# Reading an antibody interface on a Streptomyces dehydrogenase

The surface this antibody covers is a patch of beta strands and adjoining loops, where aromatic and aliphatic side chains lie among polar and charged ones. It belongs to a Streptomyces dehydrogenase, possibly just one domain of it, and the binder is an Fv. All structures and binding changes here are computed predictions, not experimental observations.

Target sequence: MSASSSGPVGSWTGTVSYDKQVDAYTANFADDGSVSMDTEKSSGSGNWTATESDAFHFTVREVFKGQQISPTGKTVAYIQIEVDARLSGSEFSGSGKATVYGTDGSVVYSTVAETTARRSG

Starting Fv: VH: QVQLKQSGAELVRPGASVKLSCKASGYTFTNNPINWLKKRPGQGLEWIARINPKKGTVYYNENFKDKATLTAEKSSSNVYMQLSSLTSEDSAVYFCARLVSFFGGEDGTLLDVWGTGTTVTVSS VL: DIVMTQSQKFMSTSGGDRVSITCKTSQNVYDQVAWFQQKPGQSPKLLIYSASIRYTGVSDRFTGSGSGTEFIFTISYAQSEDLADYFCHQDYSDVFTFGAGTKLELK

A model of the two together, with the target as the first chain:
């Protein structure tokens, strides 16, 4: 069938911007609806779903490889990244939200997240 | 405790220059950008520029590119702003403020600690 | 530049009442709005960031809400110590902009 029937399945290299910084990442979207996403500082996993023939939504929980303390003194547990993305050829772009959770369960910070990516072979 | 101490009030003549200071204490000076802001009565704060004290790089508001010059002195934990070619429109209270990042980046979003302000009055 | 508009320049309170201040932005800033309090002769103090998150030590009487282009700051039970200027700020753009402020006054 067409490439749209496999959606974002495969491997990707991209960037995500949030909190006035840009991180490079690699991601793998599996046909079972799972996704992994890794940066130099963090690793994460989550899920994706198709929303249209050329669109999808993904949610990833990123955990820092080292401990992080917020500027408000909270120990960070993880970042939840939620993105609505659209495919265009061998690329996708999307936007959504990055939410920082503390180990006490509180929301420490939230901000817009924006990403672009291309297939990595 | 984190503090930003600003220099005292300035009374200056039109056409002159003035150099304002902002001394940081209570944290590692090079970890956070310092911003400068202008406040005139009845108007919102205007963001002038921010300096990365580690690299010495400055990002200016286009409206202030020809008015303000920011520098940093690591040895004294001071940030300076020079205002040139002063006019009555430059009469204001000027604040410095620390910018923090939630993820340790060289930029950030949170203006968490502010100096007490320096009043500049340009006499006509 | 992203314009931040606070339509009320002044608000009055007789104490104990609910006060709400609106900030509108000229374009989508998502949740990247903060609220500051400034008393005469003092520096601004951060109260709310990310539209709705209270900064450390800030009373739960202060709340923020909104996203996109319209934001609301609320004081649930206004007290005499709350008499101040309140202004919104966006950090979505690299060029930071601020509302002109709303002065909360005693009726």
């Amino acid at each position: 069938m067409s490439a749209s029937s496999s959606g974002p399945v495969g491997s990707w290299t991209g960037t995500v911007s949030y909190d006035k910084q840009v991180d490079a990442y690699t991601a793998n979207f599996a046909d079972d609806g799972s996704v992994s996403m890794d940066t130099e500082k963090s690793s994460g996993s989550g899920n994706w779903t198709a929303t249209e023939s050329d669109a999808f939504h993904f949610t990833v929980r990123e955990v820092f490889k080292g401990q992080q303390i917020s500027p408000t003194g909270k120990t960070v547990a993880y970042i939840q990244i939620e993105v609505d993305a659209r495919l265009s050829g061998s690329e996708f772009s999307g936007s959504g939200k990055a939410t920082v959770y503390g180990t006490d369960g509180s929301v420490v910070y939230s901000t817009v997240a924006e990403t672009t990516a291309r297939r990595s072979g | 405790q984190v503090q930003l101490k600003q220099s005292g009030a300035e009374l200056v003549r039109p056409g002159a220059s003035v150099k304002l200071s902002c001394k940081a204490s209570g944290y590692t000076f090079t970890n956070n950008p310092i911003n400068w802001l202008k406040k005139r009565p009845g108007q919102g704060l205007e963001w002038i520029a921010r300096i990365n004290p580690k690299k010495g790089t400055v990002y200016y508001n286009e409206n202030f590119k020809d008015k303000a010059t920011l520098t940093a002195e690591k040895s004294s934990s001071n940030v300076y702003m020079q205002l040139s070619s002063l006019t009555s429109e430059d009469s204001a209270v000027y604040f410095c403020a620390r910018l923090v990042s939630f993820f340790g980046g060289e930029d950030g979003t949170l203006l968490d600690v502010w100096g007490t302000g320096t009043t500049v009055t340009v006499s006509s | 530049d992203i314009v931040m508009t606070q339509s009320q320049k002044f608000m009055s309170t007789s104490g104990g009442d609910r006060v709400s201040i609106t900030c509108k932005t000229s374009q989508n800033v998502y949740d990247q709005v903060a609220w500051f309090q400034q008393k005469p002769g003092q520096s601004p103090k951060l109260l709310i960031y990310s539209a709705s998150i209270r900064y450390t030590g800030v009373s739960d009487r202060f709340t923020g809400s909104g996203s996109g282009t319209e934001f609301i700051f609320t004081i649930s039970y206004a007290q005499s110590e709350d008499l101040a200027d309140y202004f919104c700020h966006q950090d979505y753009s690299d060029v930071f902009t601020f509302g002109a402020g709303t002065k909360l006054e005693l009726k």

Numbering runs sequentially along each chain, without an antibody numbering scheme. Binder residues are marked heavy-chain or light-chain. Each step mutates the running best, initially the starting Fv, and is compared with it.

## Around the target's D19 and K20 loop

Problem 1. In CDR-H3, heavy-chain V100 rests against target P71, while heavy-chain G108 only grazes target D19 and K20. What does heavy-chain V100M+G108S do?

Solution. Computed binding goes down sharply, and the complex cannot be modelled reliably. Both residues grow, so crowding is plausible, but neither mutation can be singled out.

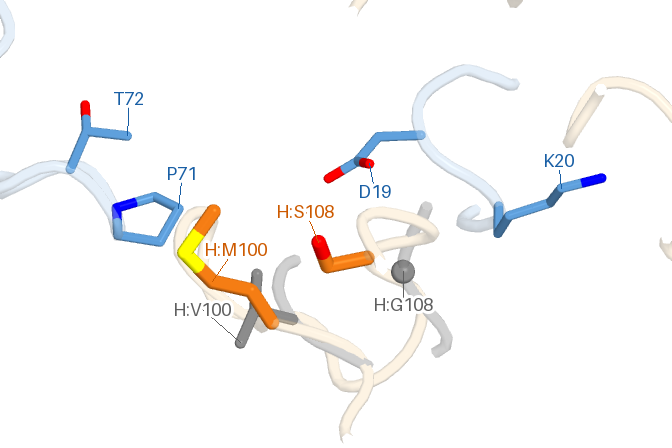
Heavy-chain V100M+G108S overlaid on the earlier pose near target D19, K20, P71 and T72, with old side chains gray, new ones orange and target residues blue. Here and below, any dashes link polar atoms that lie close in one sampled model; the discussion ignores those that don't recur across predictions.

Problem 2. Heavy-chain E106 has no lasting contact with the target. How does heavy-chain E106D fare?

Solution. It is predicted to be tolerated, with no real gain. The aspartate also finds no steady partner, so shortening this acid probably matters little.

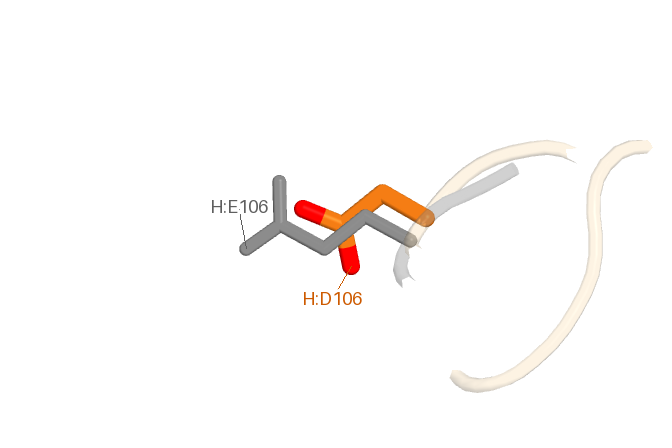
Heavy-chain E106D, with no target residue near enough to be drawn.

Problem 3. Light-chain S93, in CDR-L3, hydrogen-bonds to target K20 through its backbone. What follows from light-chain S93T?

Solution. Predicted affinity stays about level, and the running best stands. Threonine keeps the bond, which needs no particular side-chain group.

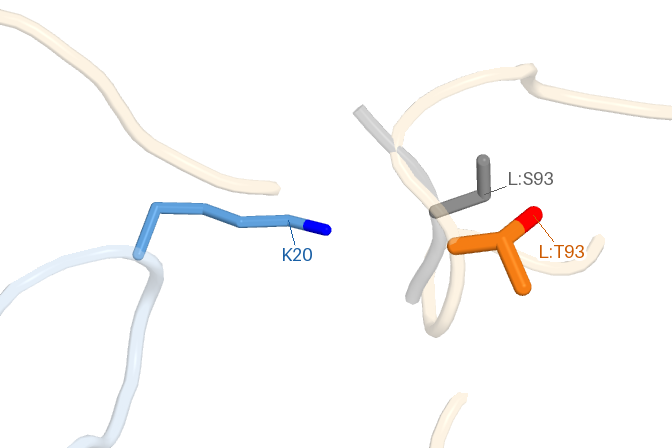
Light-chain S93T beside target K20.

Problem 4. Heavy-chain G105 lies at the fringe of target Q21. What is the effect of heavy-chain G105H?

Solution. The variant is a poorer predicted binder. Histidine does pack against target Q21, so the contacts do not explain the loss. The loop may depend on glycine's backbone freedom.

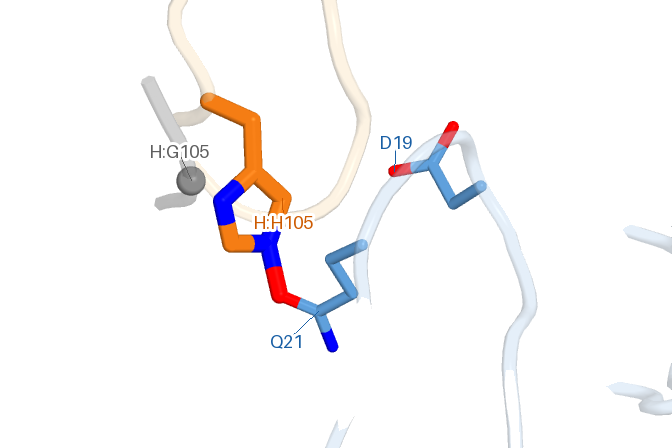
Heavy-chain G105H near target D19 and Q21.

## The hydrophobic patch and the strand beside it

Problem 5. Heavy-chain F103 sits among target Y18, D19, F64, I79, V100 and Y109, and light-chain Y30 leans on target V112. What happens with heavy-chain F103L + light-chain Y30D?

Solution. The pair is predicted to be severely damaging, and no trustworthy pose emerges. Leucine may underfill the hydrophobic patch, and aspartate is a poor partner for valine. Either could be responsible.

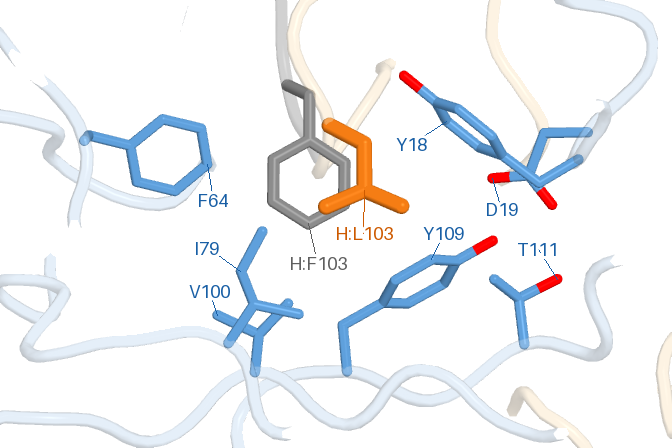
Heavy-chain F103L among target Y18, D19, F64, I79, V100, Y109 and T111.

Problem 6. Heavy-chain F102 contacts target P71, V108 and Y109, with a backbone hydrogen bond to target D19. Light-chain Y55 touches target T72. How does heavy-chain F102M + light-chain Y55F compare?

Solution. Predicted affinity falls. Methionine loses target V108 while keeping the other contacts, and the new phenylalanine still meets target T72. A flexible chain may cover this surface less well than a ring, though the lost tyrosine hydroxyl could also matter.

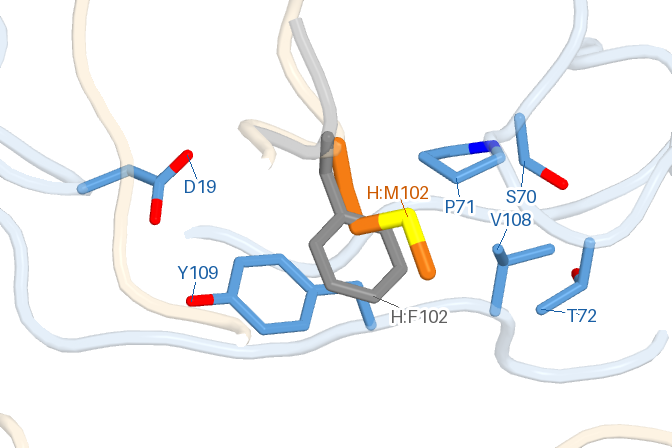
Heavy-chain F102M with target D19, S70, P71, T72, V108 and Y109.

Problem 7. Light-chain Y30, in CDR-L1, packs against target V112. What does light-chain Y30W do?

Solution. Computed binding goes up, and this variant becomes the running best. Tryptophan retains target V112 and extends to target S95. Its broader ring probably covers more of the strand surface.

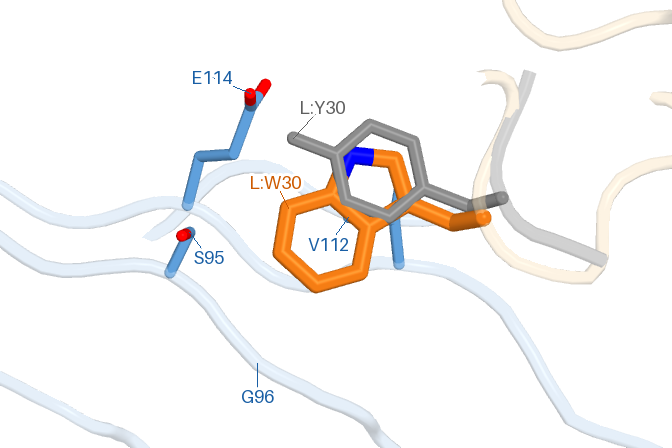
Light-chain Y30W near target S95, G96, V112 and E114.

## The flanks of CDR-H3 and the light-chain contacts

Problem 8. Heavy-chain G108 makes only glancing contact with target D19 and K20. What comes of heavy-chain G108D?

Solution. Predicted affinity falls steeply, with no dependable pose. Repulsion from target D19 is possible, but neutral serine here was also part of a large loss in step 1. A lack of room, or a need for glycine's backbone angles, would fit both results.

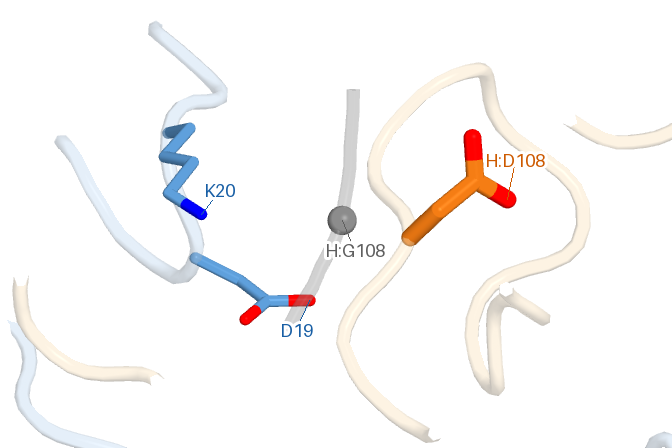
Heavy-chain G108D beside target D19 and K20.

Problem 9. Heavy-chain V100 lies against target P71. How does heavy-chain V100E fare?

Solution. Computed binding is essentially unchanged, and the mutation is not kept. Glutamate still packs on the proline, probably through its methylene groups. This tolerance points toward heavy-chain G108S as the trouble in step 1, without proving it.

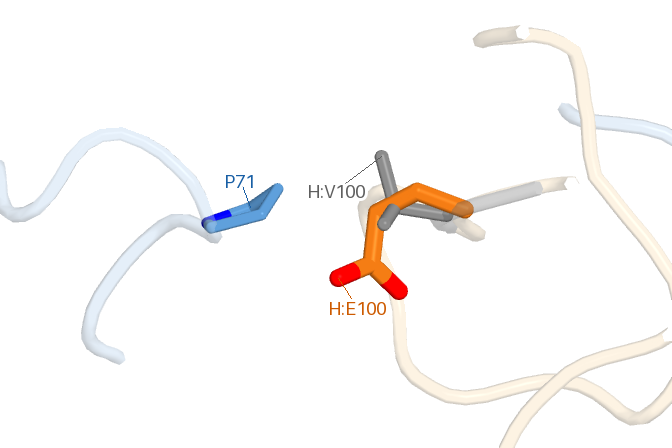
Heavy-chain V100E next to target P71.

Problem 10. Light-chain W30 covers target S95 and V112, and light-chain Y55 meets target T72. What is the result of light-chain W30Q+Y55Q?

Solution. This is a much poorer predicted binder. The glutamines keep target V112 and T72, but the S95 contact goes, and heavy-chain S101, F102 and F103 lose their hydrogen bonds to target D19. Removing both rings may let the Fv shift, though their separate shares are unknown.

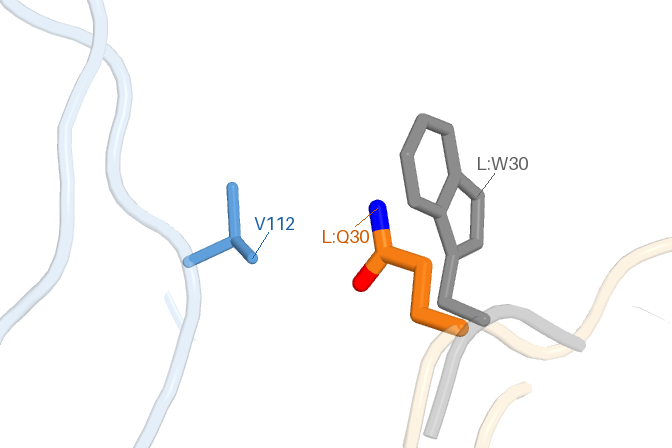
Light-chain W30Q by target V112, with the earlier binder overlaid on the variant's pose.

Problem 11. Heavy-chain D107 packs against target K20, which also hydrogen-bonds to the backbone of light-chain S93. What does heavy-chain D107G + light-chain S93G do?

Solution. The pair is predicted to be advantageous and joins the running best. Light-chain G93 keeps its bond, and heavy-chain G107 pairs backbone to backbone with target D19. Heavy-chain S101, F102 and F103 give up their bonds to that aspartate, while heavy-chain F102 gains target V76 and V100 and heavy-chain F103 gains target T111. Added flexibility may let CDR-H3 settle further into the hydrophobic patch, but neither glycine is tested alone.

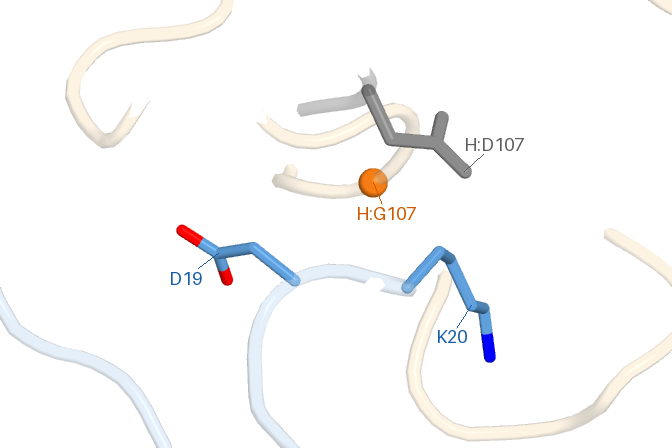
Heavy-chain D107G near target D19 and K20, with the earlier binder overlaid on the variant's pose.

## Around the target's Y109 strand

Problem 12. Heavy-chain E106 now shares a backbone-to-backbone hydrogen bond with target D19. Light-chain Y49, a framework residue, packs on target P71, T72 and Y109 and bonds to the backbone of target V108. How does heavy-chain E106H + light-chain Y49M fare?

Solution. Computed binding goes down. Histidine loses the backbone pairing and merely brushes target Q21, while methionine scarcely reaches target V108 and Y109. Both sites lose contact, so either may contribute.

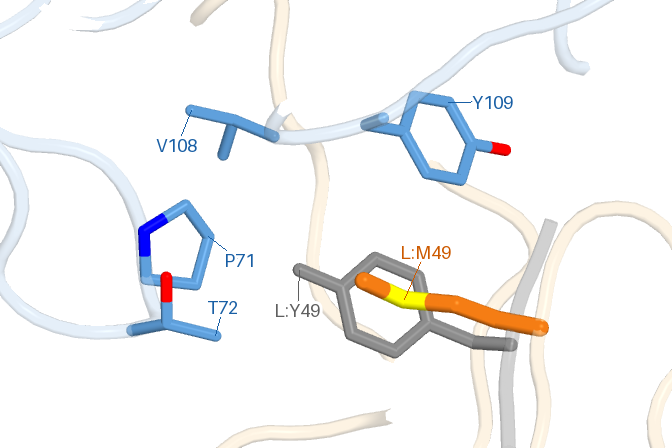
Light-chain Y49M near target P71, T72, V108 and Y109.

Problem 13. Light-chain D31 forms a salt bridge with target K97 and a hydrogen bond with target S110. Light-chain Y49 still touches target P71, T72, V108 and Y109. What follows from light-chain D31Q+Y49F?

Solution. Predicted affinity rises, and both mutations are carried forward. Glutamine gives up the salt bridge but keeps the S110 bond, packs along target K97, S110 and T111, and bonds to the T111 backbone. Phenylalanine stays on target T72 and Y109 without the V108 bond. Glutamine's longer reach may suit this strand, although the credit belongs to the pair.

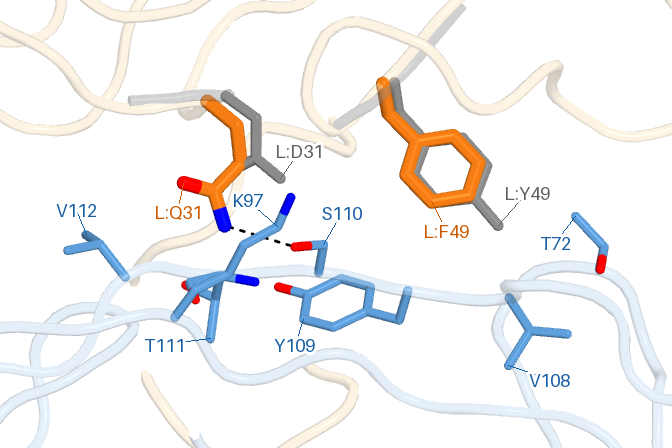
Light-chain D31Q+Y49F with target T72, K97, V108, Y109, S110, T111 and V112.

Problem 14. Heavy-chain L110 packs on target P71 and Y109, and light-chain I53 on target V107 and Y109. What happens with heavy-chain L110F + light-chain I53S?

Solution. The combination is predicted to be strongly damaging. Phenylalanine retains only target P71, and serine has no lasting contact. Both positions let go of target Y109, suggesting that it is better enclosed by the original aliphatic side chains.

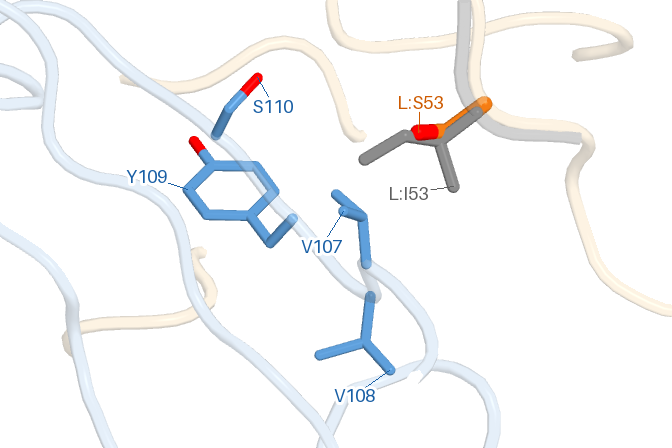
Light-chain I53S near target V107, V108, Y109 and S110.

## The CDR-H3 tip and the light-chain rim

Problem 15. Heavy-chain F103 contacts target Y18, F64, I79, V100, Y109 and T111, with backbone bonds to target Q21 and K41. Heavy-chain G104 skims target Q21. What does heavy-chain F103L+G104K do?

Solution. Computed binding goes down by a wide margin. Leucine reaches only target Y18, F64 and I79, and the lysine's backbone bonds to target K41 and Q68 do not make up the difference. Together with step 5, this suggests that the patch needs the ring, though leucine is never tested alone.

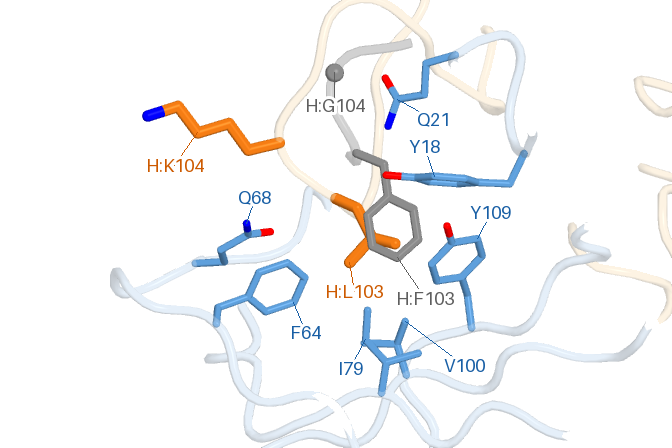
Heavy-chain F103L+G104K with target Y18, Q21, F64, Q68, I79, V100 and Y109.

Problem 16. Light-chain W30 now spans target S95, G96 and V112. How does light-chain W30Q fare by itself?

Solution. It is a poorer predicted binder. Glutamine touches only target V112, and light-chain Q31 and Q32 lose their bonds to the backbone of target T111 and V112. The broad ring probably both covers the surface and steadies its neighbours.

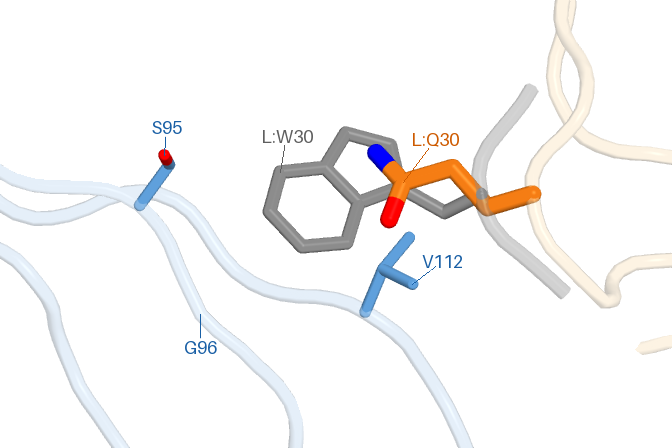
Light-chain W30Q near target S95, G96 and V112.

Problem 17. Light-chain G93 hydrogen-bonds through its backbone to target K20. What is the effect of light-chain G93F?

Solution. Predicted affinity falls a long way. Phenylalanine loses the bond and only grazes the lysine, and heavy-chain E106 loses its pairing with target D19. Since serine, threonine and glycine all keep the K20 bond, bulk is the likely problem.

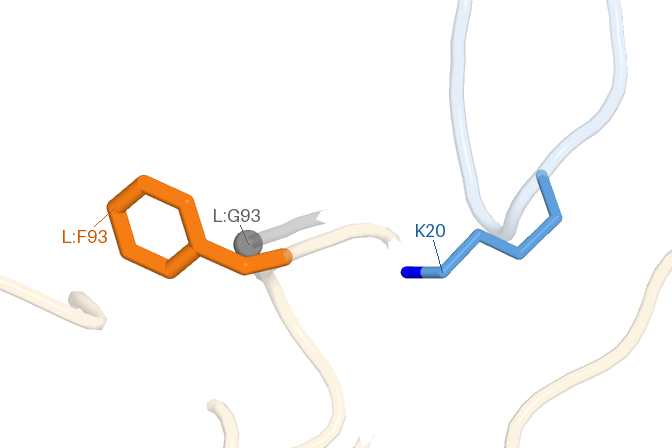
Light-chain G93F beside target K20.

## What this target wants from a binder

The overall best is the design from step 13, carrying heavy-chain D107G and light-chain Y30W+D31Q+Y49F+S93G. It is a far better predicted binder than the start, with a confidently modelled interface.

Final Fv: VH: QVQLKQSGAELVRPGASVKLSCKASGYTFTNNPINWLKKRPGQGLEWIARINPKKGTVYYNENFKDKATLTAEKSSSNVYMQLSSLTSEDSAVYFCARLVSFFGGEGGTLLDVWGTGTTVTVSS VL: DIVMTQSQKFMSTSGGDRVSITCKTSQNVWQQVAWFQQKPGQSPKLLIFSASIRYTGVSDRFTGSGSGTEFIFTISYAQSEDLADYFCHQDYGDVFTFGAGTKLELK

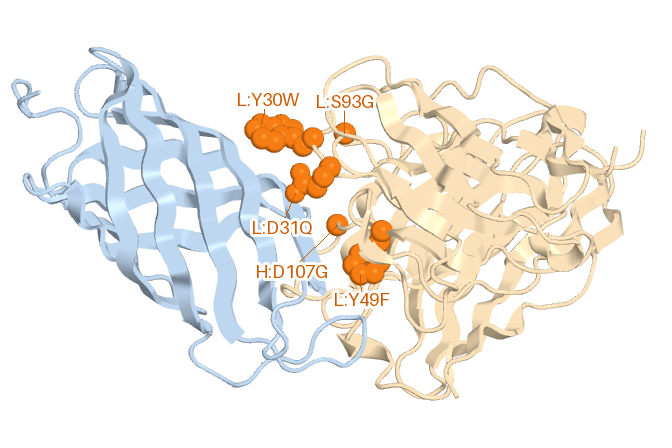
The whole final complex, with the target pale blue, the binder pale orange and side chains that differ from the start as orange spheres.

The predictions favor an aromatic core, with heavy-chain F102 and F103 against the patch formed by target Y18, F64, P71, V76, I79, V100 and Y109. Heavy-chain L110 and light-chain I53 add aliphatic packing around target Y109, and light-chain F49 adds a ring. These preferences are inferred from paired mutations.

Along the strands, the clearest preference is for a broad ring at light-chain 30, with tryptophan over target S95, G96 and V112. Beside it, the favored design uses the neutral amides of light-chain Q31 and Q32 to hydrogen-bond along target S110 to V112.

Near target D19, K20 and Q21, the predictions favor backbone hydrogen bonds and small residues: glycine at heavy-chain 105 and 108 and, as a pair, at heavy-chain 107 and light-chain 93. They disfavor bulk at light-chain 93, histidine at heavy-chain 105, aspartate at heavy-chain 108, and trading the interface rings for smaller or more flexible side chains.